# A helical minibinder against ferroxidase

A threonine on a loop of the target, ferroxidase, sat at one edge of the binding site, offering a hydroxyl for hydrogen bonding and a methyl group for packing. Beside that loop lay a largely nonpolar helical face. The binder was a 77-residue miniprotein that met this surface with its first two helices.

Target sequence: MPNFSEETLVNTLNEILEAELSGVVRYTHYSLMIAGPHRIPLVEFMKAQAVESLDHAQQVGEILTGFGGHPSTKIATVEETYEHGIGKILQESVDHERHAIGLYQNLLSLVEGHSVFLEEFSRNQISTEEQHQLELQKMLRDFG

Starting binder: SKDEEEKKKLKAEIEELMLKLLEKQNEIMAKGDGEENEKKQAEYRAYIIAAAMALIGDPSKDDLKELIKEAKDFLSQ

Folding the sequences together gives this model.
Amino acid sequence: MPNFSEETLVNTLNEILEAELSGVVRYTHYSLMIAGPHRIPLVEFMKAQAVESLDHAQQVGEILTGFGGHPSTKIATVEETYEHGIGKILQESVDHERHAIGLYQNLLSLVEGHSVFLEEFSRNQISTEEQHQLELQKMLRDFG
Amino acid sequence: SKDEEEKKKLKAEIEELMLKLLEKQNEIMAKGDGEENEKKQAEYRAYIIAAAMALIGDPSKDDLKELIKEAKDFLSQ
């Protein structure tokens, strides 16, 4: 017997959907803000993150509608800090990834022991986001 | 090239539009609920995501111009 209602599952997935769509906007914005001698590799990283965020949003959307849920029409807030320093942009990226990991951890906690599919999905997303966080931390060390 | 320079200018315009669309969507979210507001939020989201994908992709100049026209028309409503 599942340890969760479908309503709780759909709400959790919609939180993730909204955050992933905010990642599309956030990383696109960062790709345009980055300047200086290290611009090219950082811009390519940010663009790749934006594309991946959209893919993750689509996957989450497919899951939640598969349970009969209605996808949220919102994008989670992207705070405009006007910080153009590469270190600040990277730190904001780390914070965003940490928040996303937290949301996927909430999903995993909800479904663990009750759905092999949702466990695998949650664990894969956490693993992916943790790898992104590690890459961001390496970049922070170079700029920090 | 002249073609690359024109695309750069069009993308700069799309970036400005994306940020303006995001600002307006945030204002609608703060003002509250309603079926009309929910439809507006969905429209803003669609244009914001389209703008973001155009900025990180390589669309044609015609596609960039069309997106600019559609986003401006939407914002003028």

All structures and outcomes here were computed, and no binding was measured. Each step was compared with the reference, the best design up to that point. Changed residues always belong to the binder, and the residues they touch belong to the target.

## The loop around the target's T73

The first step was M29→Q + R45→L. On helix 1, M29 had packed against the target's K74. On helix 2, R45 had lain against L21, T73 and I75 and hydrogen-bonded to the S72 backbone. Predicted binding improved, and this variant became the reference. L45 retained the packing without the hydrogen bond, while Q29 stayed on K74 and bonded to the I75 backbone. The binder's Q25 also gained a bond to the T73 backbone. Leucine plausibly suited the greasy patch, and an amide the exposed backbone, but their contributions could not be separated.

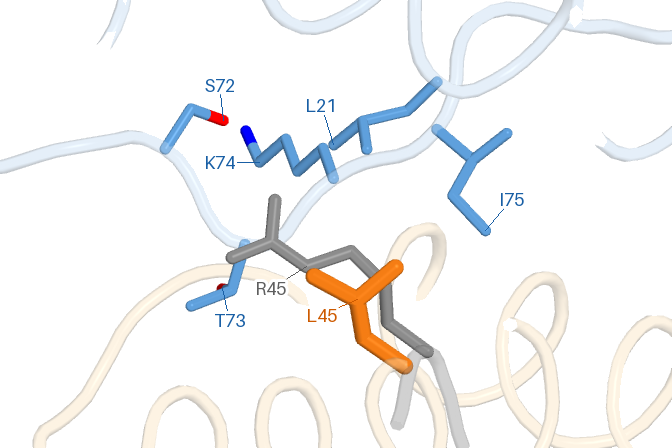
R45→L near the target's L21, T73 and I75, with the old side chain gray, the new one orange and target residues blue. Throughout, dashed lines are the polar contacts of just the one model drawn; the text goes by what most predictions agree on, which may be fewer bonds.

Next came Q25→M + M53→R, replacing the glutamine bonded to the T73 backbone and a methionine resting on the target's L54. The pair was expected to lower affinity, and the complex had no reliable pose. Methionine lacks glutamine's hydrogen-bonding amide, and arginine brings charge to a nonpolar contact, so either could have been responsible.

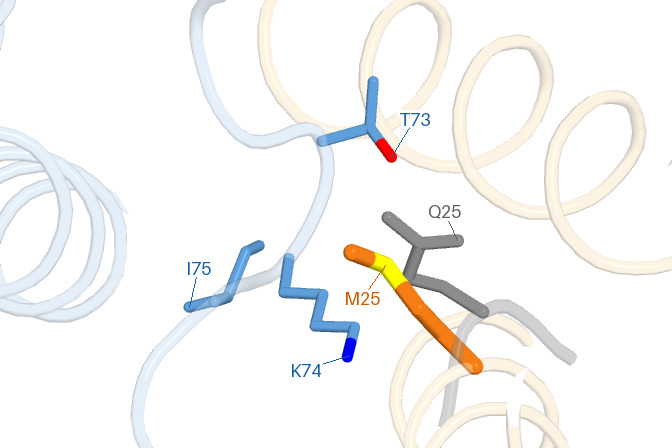
Q25→M beside the target's T73, K74 and I75.

Q41→T shortened a helix 2 residue that hydrogen-bonded to the target's T73. With this change, recognition was predicted to continue essentially unaltered, and the reference stayed. T41 also bonded to T73, suggesting that a hydroxyl could stand in for the amide.

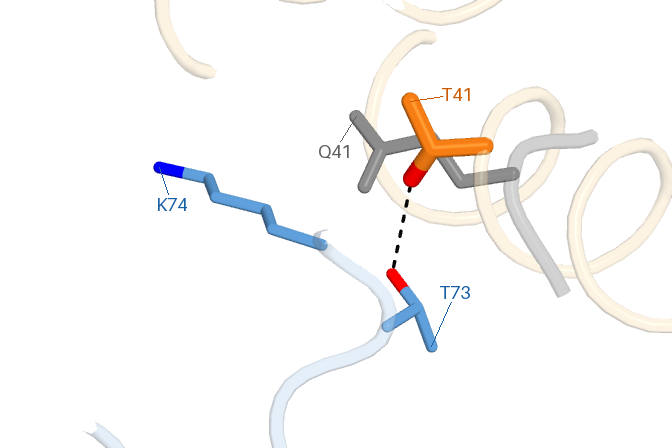
Q41→T with the target's T73 and K74.

## The helical face and the neighbouring backbone

L55→Y replaced a leucine that packed against both T28 and L32 of the target. By the model's reckoning, the variant was a weaker binder than the reference. Y55 held on to L32 but lost T28, probably because a long, flat ring could not settle between them as leucine did.

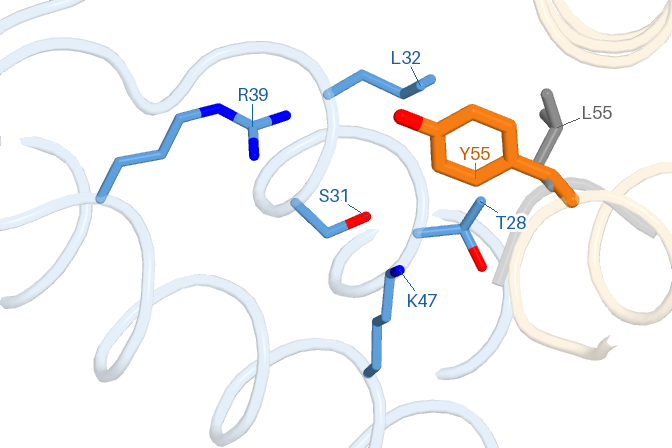
L55→Y among the target's T28, S31, L32, R39 and K47.

Q25→L + A42→N altered the glutamine bonded to the T73 backbone and an alanine that only grazed T73. For predicted binding, the combination was very harmful, and no dependable docked arrangement emerged. A leucine side chain cannot hydrogen-bond, and asparagine may also have crowded the loop.

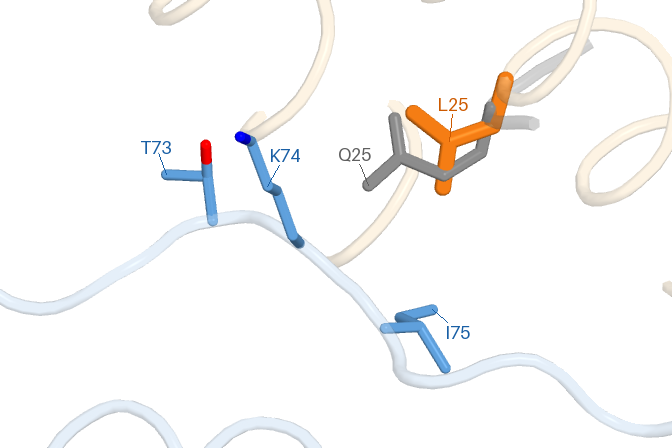
Q25→L overlaid on the reference's pose, near the target's T73, K74 and I75.

Q25→Y + I56→M changed the same glutamine, along with an isoleucine touching the target's T28, K47 and V51. This step deserved a look because it sharply impaired modelled binding, again leaving the pose uncertain. Each loss of the Q25 amide so far had gone badly, which suggested that its backbone bond mattered, although a second change had always been present.

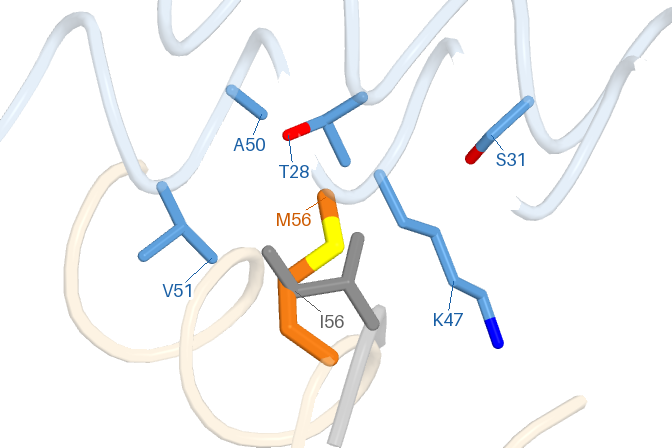
I56→M near the target's T28, K47, A50 and V51.

In M18→L + L45→I, the methionine had rested on the target's T28 and the leucine on L21, T73 and I75. Computed binding deteriorated. L18 scarcely reached T28, and I45 exchanged L21 for K74. The binder's L22 gained V25, but Q25 and Q41 lost their bonds to T73, and I49 lost L54. Both changes preserved hydrophobicity, so shape was the likelier problem: isoleucine branches closer to the backbone and may have shifted the fit.

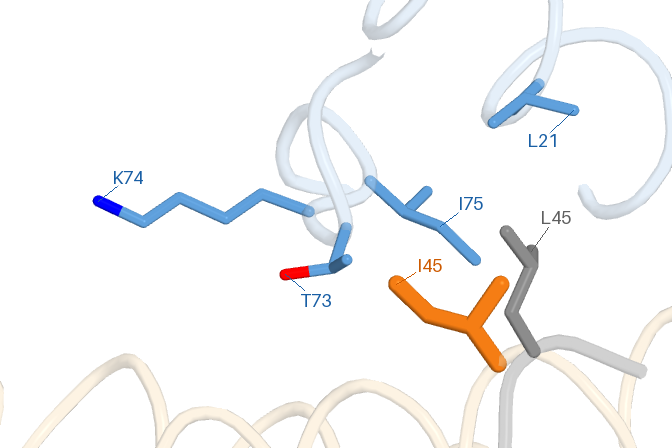
L45→I with the target's L21, T73, K74 and I75.

## The rim around the target's H29 and K47

E15→G removed a side chain that hydrogen-bonded to the target's H29 and packed on L32. The change was expected to leave affinity about intact, and it was not kept. G15 only brushed L32, while the binder's L19 came to rest on H29. That contact may have compensated, or the exposed glutamate may have contributed little.

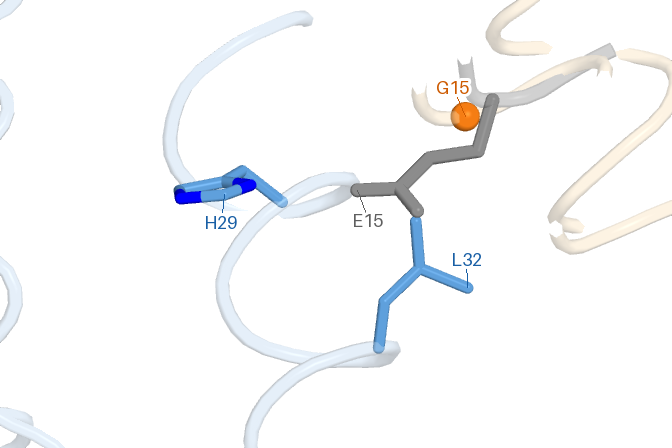
E15→G beside the target's H29 and L32.

K31→E + I56→T paired a lysine lacking any steady target contact with the isoleucine on T28, K47 and V51. Recognition was predicted to improve greatly, and the variant became the reference. E31 made no lasting contact either, T56 kept T28 and K47 but released V51, and the binder's Q41 gained packing on T73. These modest shifts did not explain so large a gain.

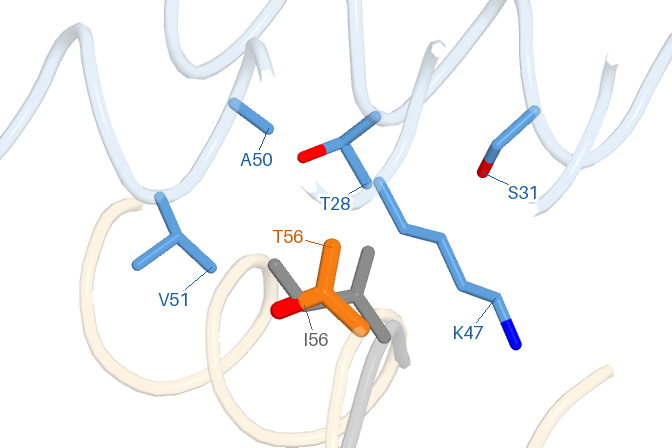
I56→T near the target's T28, K47, A50 and V51.

## Along the loop and across helix 1

L22→K + Q29→R replaced a leucine that lightly touched the target's V25 and I75, and the glutamine that packed on K74 and bonded to the I75 backbone. The model rated this a far weaker binder and could not place it with confidence. Added positive charge near the target's K74 was one plausible cause, and a lysine facing nonpolar residues was another.

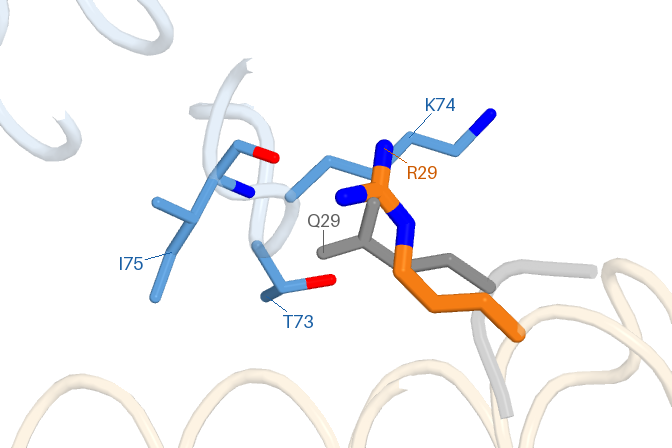
Q29→R overlaid on the reference's pose, near the target's T73, K74 and I75.

L22→A + E38→V trimmed that same leucine and a glutamate just within reach of the target's H70 and T73. For modelled binding, the pair was severely harmful. A22 grazed only I75, V38 grazed only T73, and the binder's I49 lost V24. Such light contacts hardly accounted for the drop, though the glutamate's charge, or valine's poor fit in a helix, could have mattered.

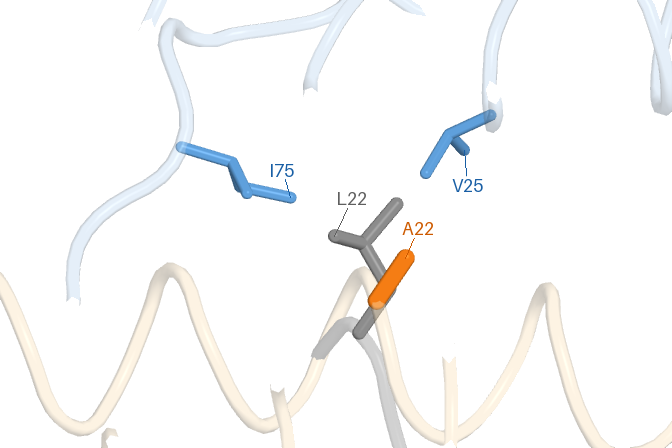
L22→A with the target's V25 and I75.

E15→S + E38→R exchanged two glutamates, one packed on the target's L32 and the other at the fringe of H70 and T73. The result was instructive because predicted binding fell steeply. S15 made only glancing contact with L32, as did R38 with T73. Glycine had been tolerated at position 15, so suspicion fell on position 38, where arginine reversed the charge and no longer reached H70.

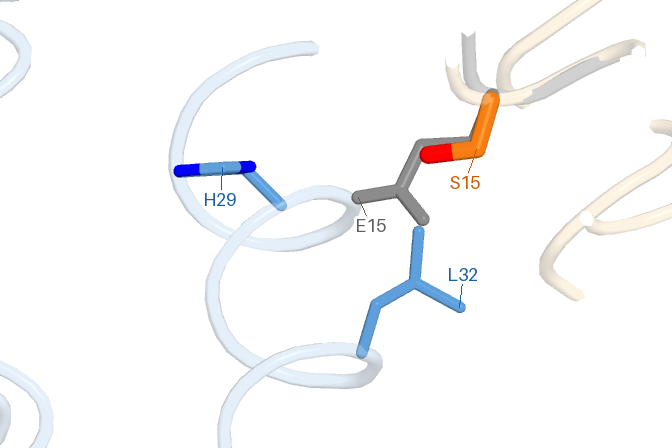
E15→S beside the target's H29 and L32.

E15→D + Q25→N shortened two side chains by one carbon each, the glutamate on the target's L32 and the glutamine bonded to the T73 backbone. Predicted binding improved, giving a new reference. D15 hydrogen-bonded to H29 and packed on H29 and L32, while N25 preserved the backbone bond. The binder's L22 gained V78, I49 gained L21 and M53 gained A50. In exchange, M18 left T28, Q29 lost its backbone bond, and D33 lost a salt bridge to K74. Keeping the same functional groups on shorter arms may have let the surfaces sit closer, though neither change was tested alone.

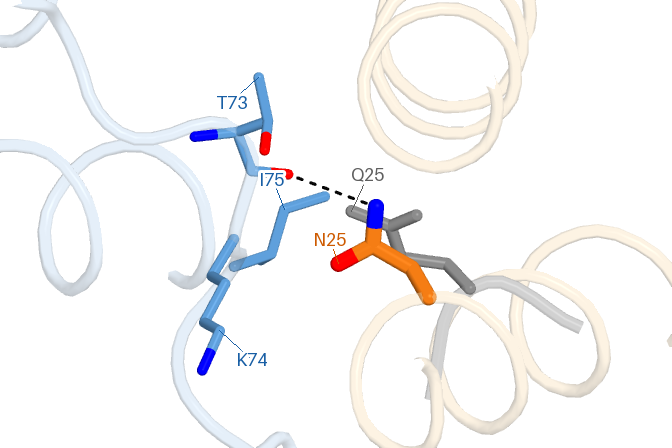
Q25→N with the target's T73, K74 and I75.

## The nonpolar centre and its borders

N25→T + L45→W changed the asparagine bonded to the T73 backbone and the leucine on L21, T73 and I75. These changes were expected to lower affinity substantially. W45 touched the same residues and the binder's M18 gained V25, but T25 had no stable contact and Q41 lost its bond to T73. Threonine may have been too short, or tryptophan may have wedged the loop away.

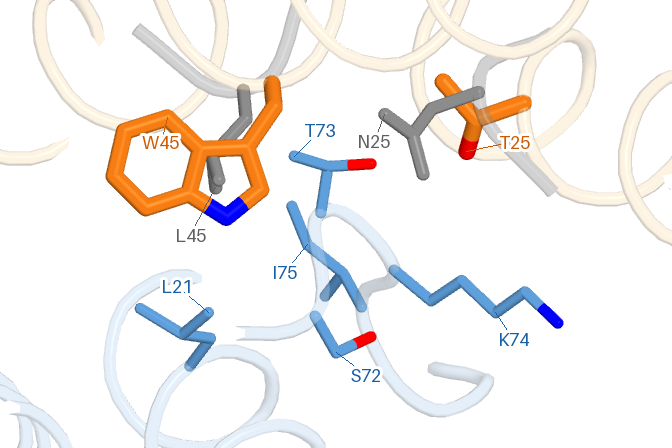
L45→W and N25→T near the target's L21, T73, K74 and I75.

L19→F + M53→F put rings in place of a leucine on the target's H29 and a methionine on A50, V51 and L54. Recognition was predicted to deteriorate badly. F19 spread over V25, H29 and V78, and M18 packed on V25 and T28, but F53 lost steady contact altogether. The binder's L22 lost V78, Q41 and L45 lost packing on T73, and its K11 approached the target's like-charged K47. The rings probably tilted the binder, trading established contacts for new ones.

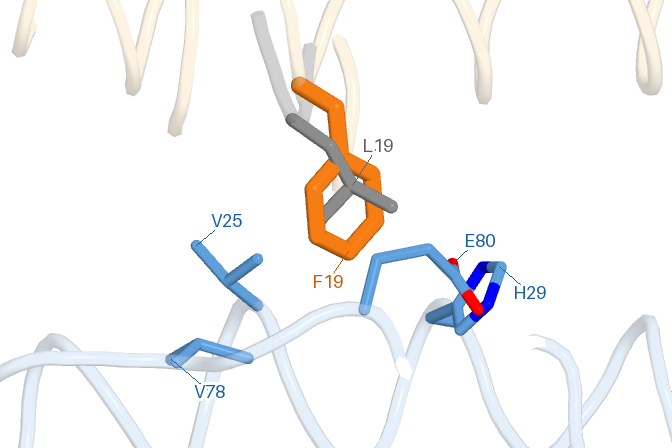
L19→F among the target's V25, H29, V78 and E80.

L22→A was then tried alone, at a leucine that by now packed on the target's I75 and V78. By the model's reckoning it was a stronger binder, and it became the reference. A22 rested on V25, the binder's M18 gained V25 and T28, and N25 packed on I75, although I49 lost L21 and V24 and M53 lost A50. A smaller side chain plausibly let helix 1 settle closer. This pointed to E38→V as the trouble in the earlier pairing, though the surrounding sequence had since changed.

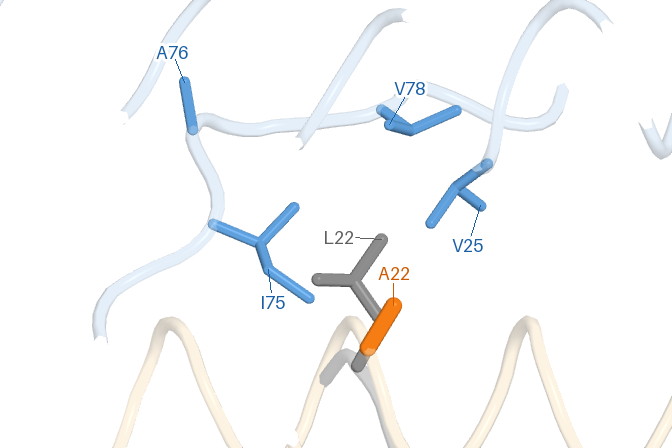
L22→A with the target's V25, I75, A76 and V78.

T56→I + D63→E restored isoleucine where threonine touched the target's T28 and K47, and lengthened a helix 3 aspartate that had no steady contact. For computed binding, the pair was inconsequential and was not kept. I56 touched the same residues, and E63 remained unengaged. Elsewhere, the binder's I49 regained V24 and M53 lost V51. Either residue seemed acceptable at position 56, hinting that K31→E had contributed to the earlier large gain, without proving it.

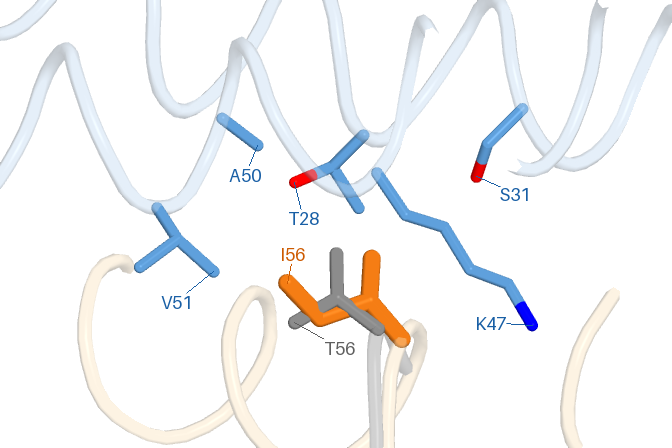
T56→I near the target's T28, K47, A50 and V51.

L45→M + A52→D replaced the leucine on the target's L21, T73 and I75 and an alanine packed against T28. This step merited attention because it greatly impaired predicted binding and yielded no trustworthy pose. Burying a carboxylate where a methyl group had fitted was a likely cost, though methionine's flexibility may also have counted.

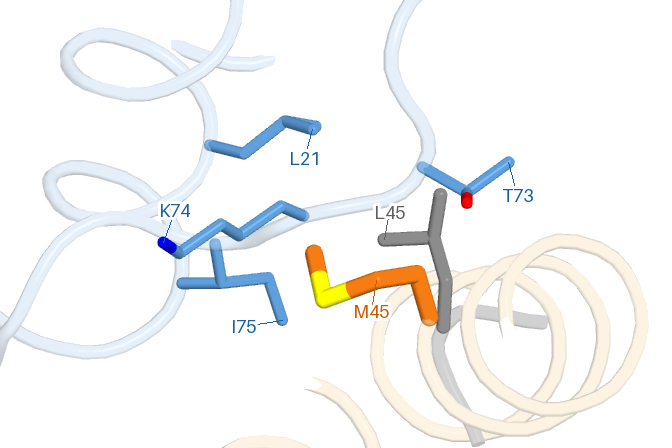
L45→M overlaid on the reference's pose, near the target's L21, T73, K74 and I75.

## What the target wanted from a binder

The best design was the one produced by L22→A alone. It carried E15→D + L22→A + Q25→N + M29→Q + K31→E + R45→L + I56→T, had a confidently modelled interface, and was predicted to bind far better than the start.

Final binder: SKDEEEKKKLKAEIDELMLKLAEKNNEIQAEGDGEENEKKQAEYLAYIIAAAMALTGDPSKDDLKELIKEAKDFLSQ

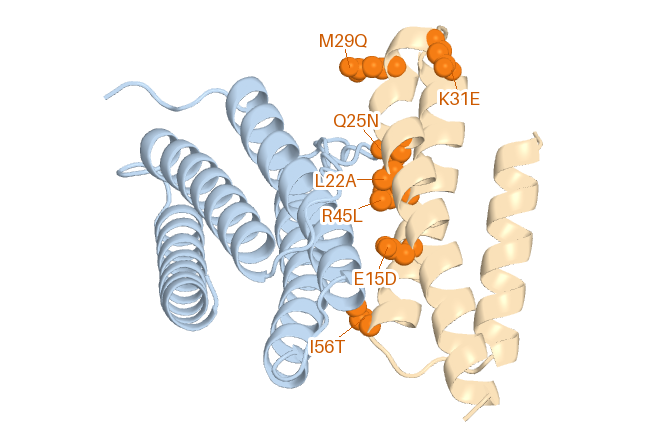
The final complex, with the target pale blue, the binder pale orange and side chains that differ from the start as orange spheres.

Along the target's loop, the predictions favored polar partners of suitable reach. The binder's N25 bonded to the backbone of T73 and I75, N26 to the backbone of I75, and E38 to H70. Position 41 could bond to T73 with either glutamine or threonine. Every variant lacking an amide at 25 or the glutamate at 38 fared worse, though always alongside another change.

In the centre, they favored snug nonpolar side chains: leucine at 45 against the target's L21, T73 and I75, leucine at 55 against T28 and L32, and methionine at 53 against V51 and L54. The binder's M18, L19, I48 and I49 filled out this surface, with small alanines at 22, 42 and 52. The rim was more forgiving. Aspartate at 15 engaged the target's H29, position 56 accepted threonine or isoleucine, and glutamate at 31 was retained without a clear contact role.

The predictions argued against aromatic replacements at 19, 45, 53 and 55, new charges facing nonpolar patches, and added positive charge beside the loop. Of these, only tyrosine at 55 was tested alone, so the rest remained inferences from paired changes.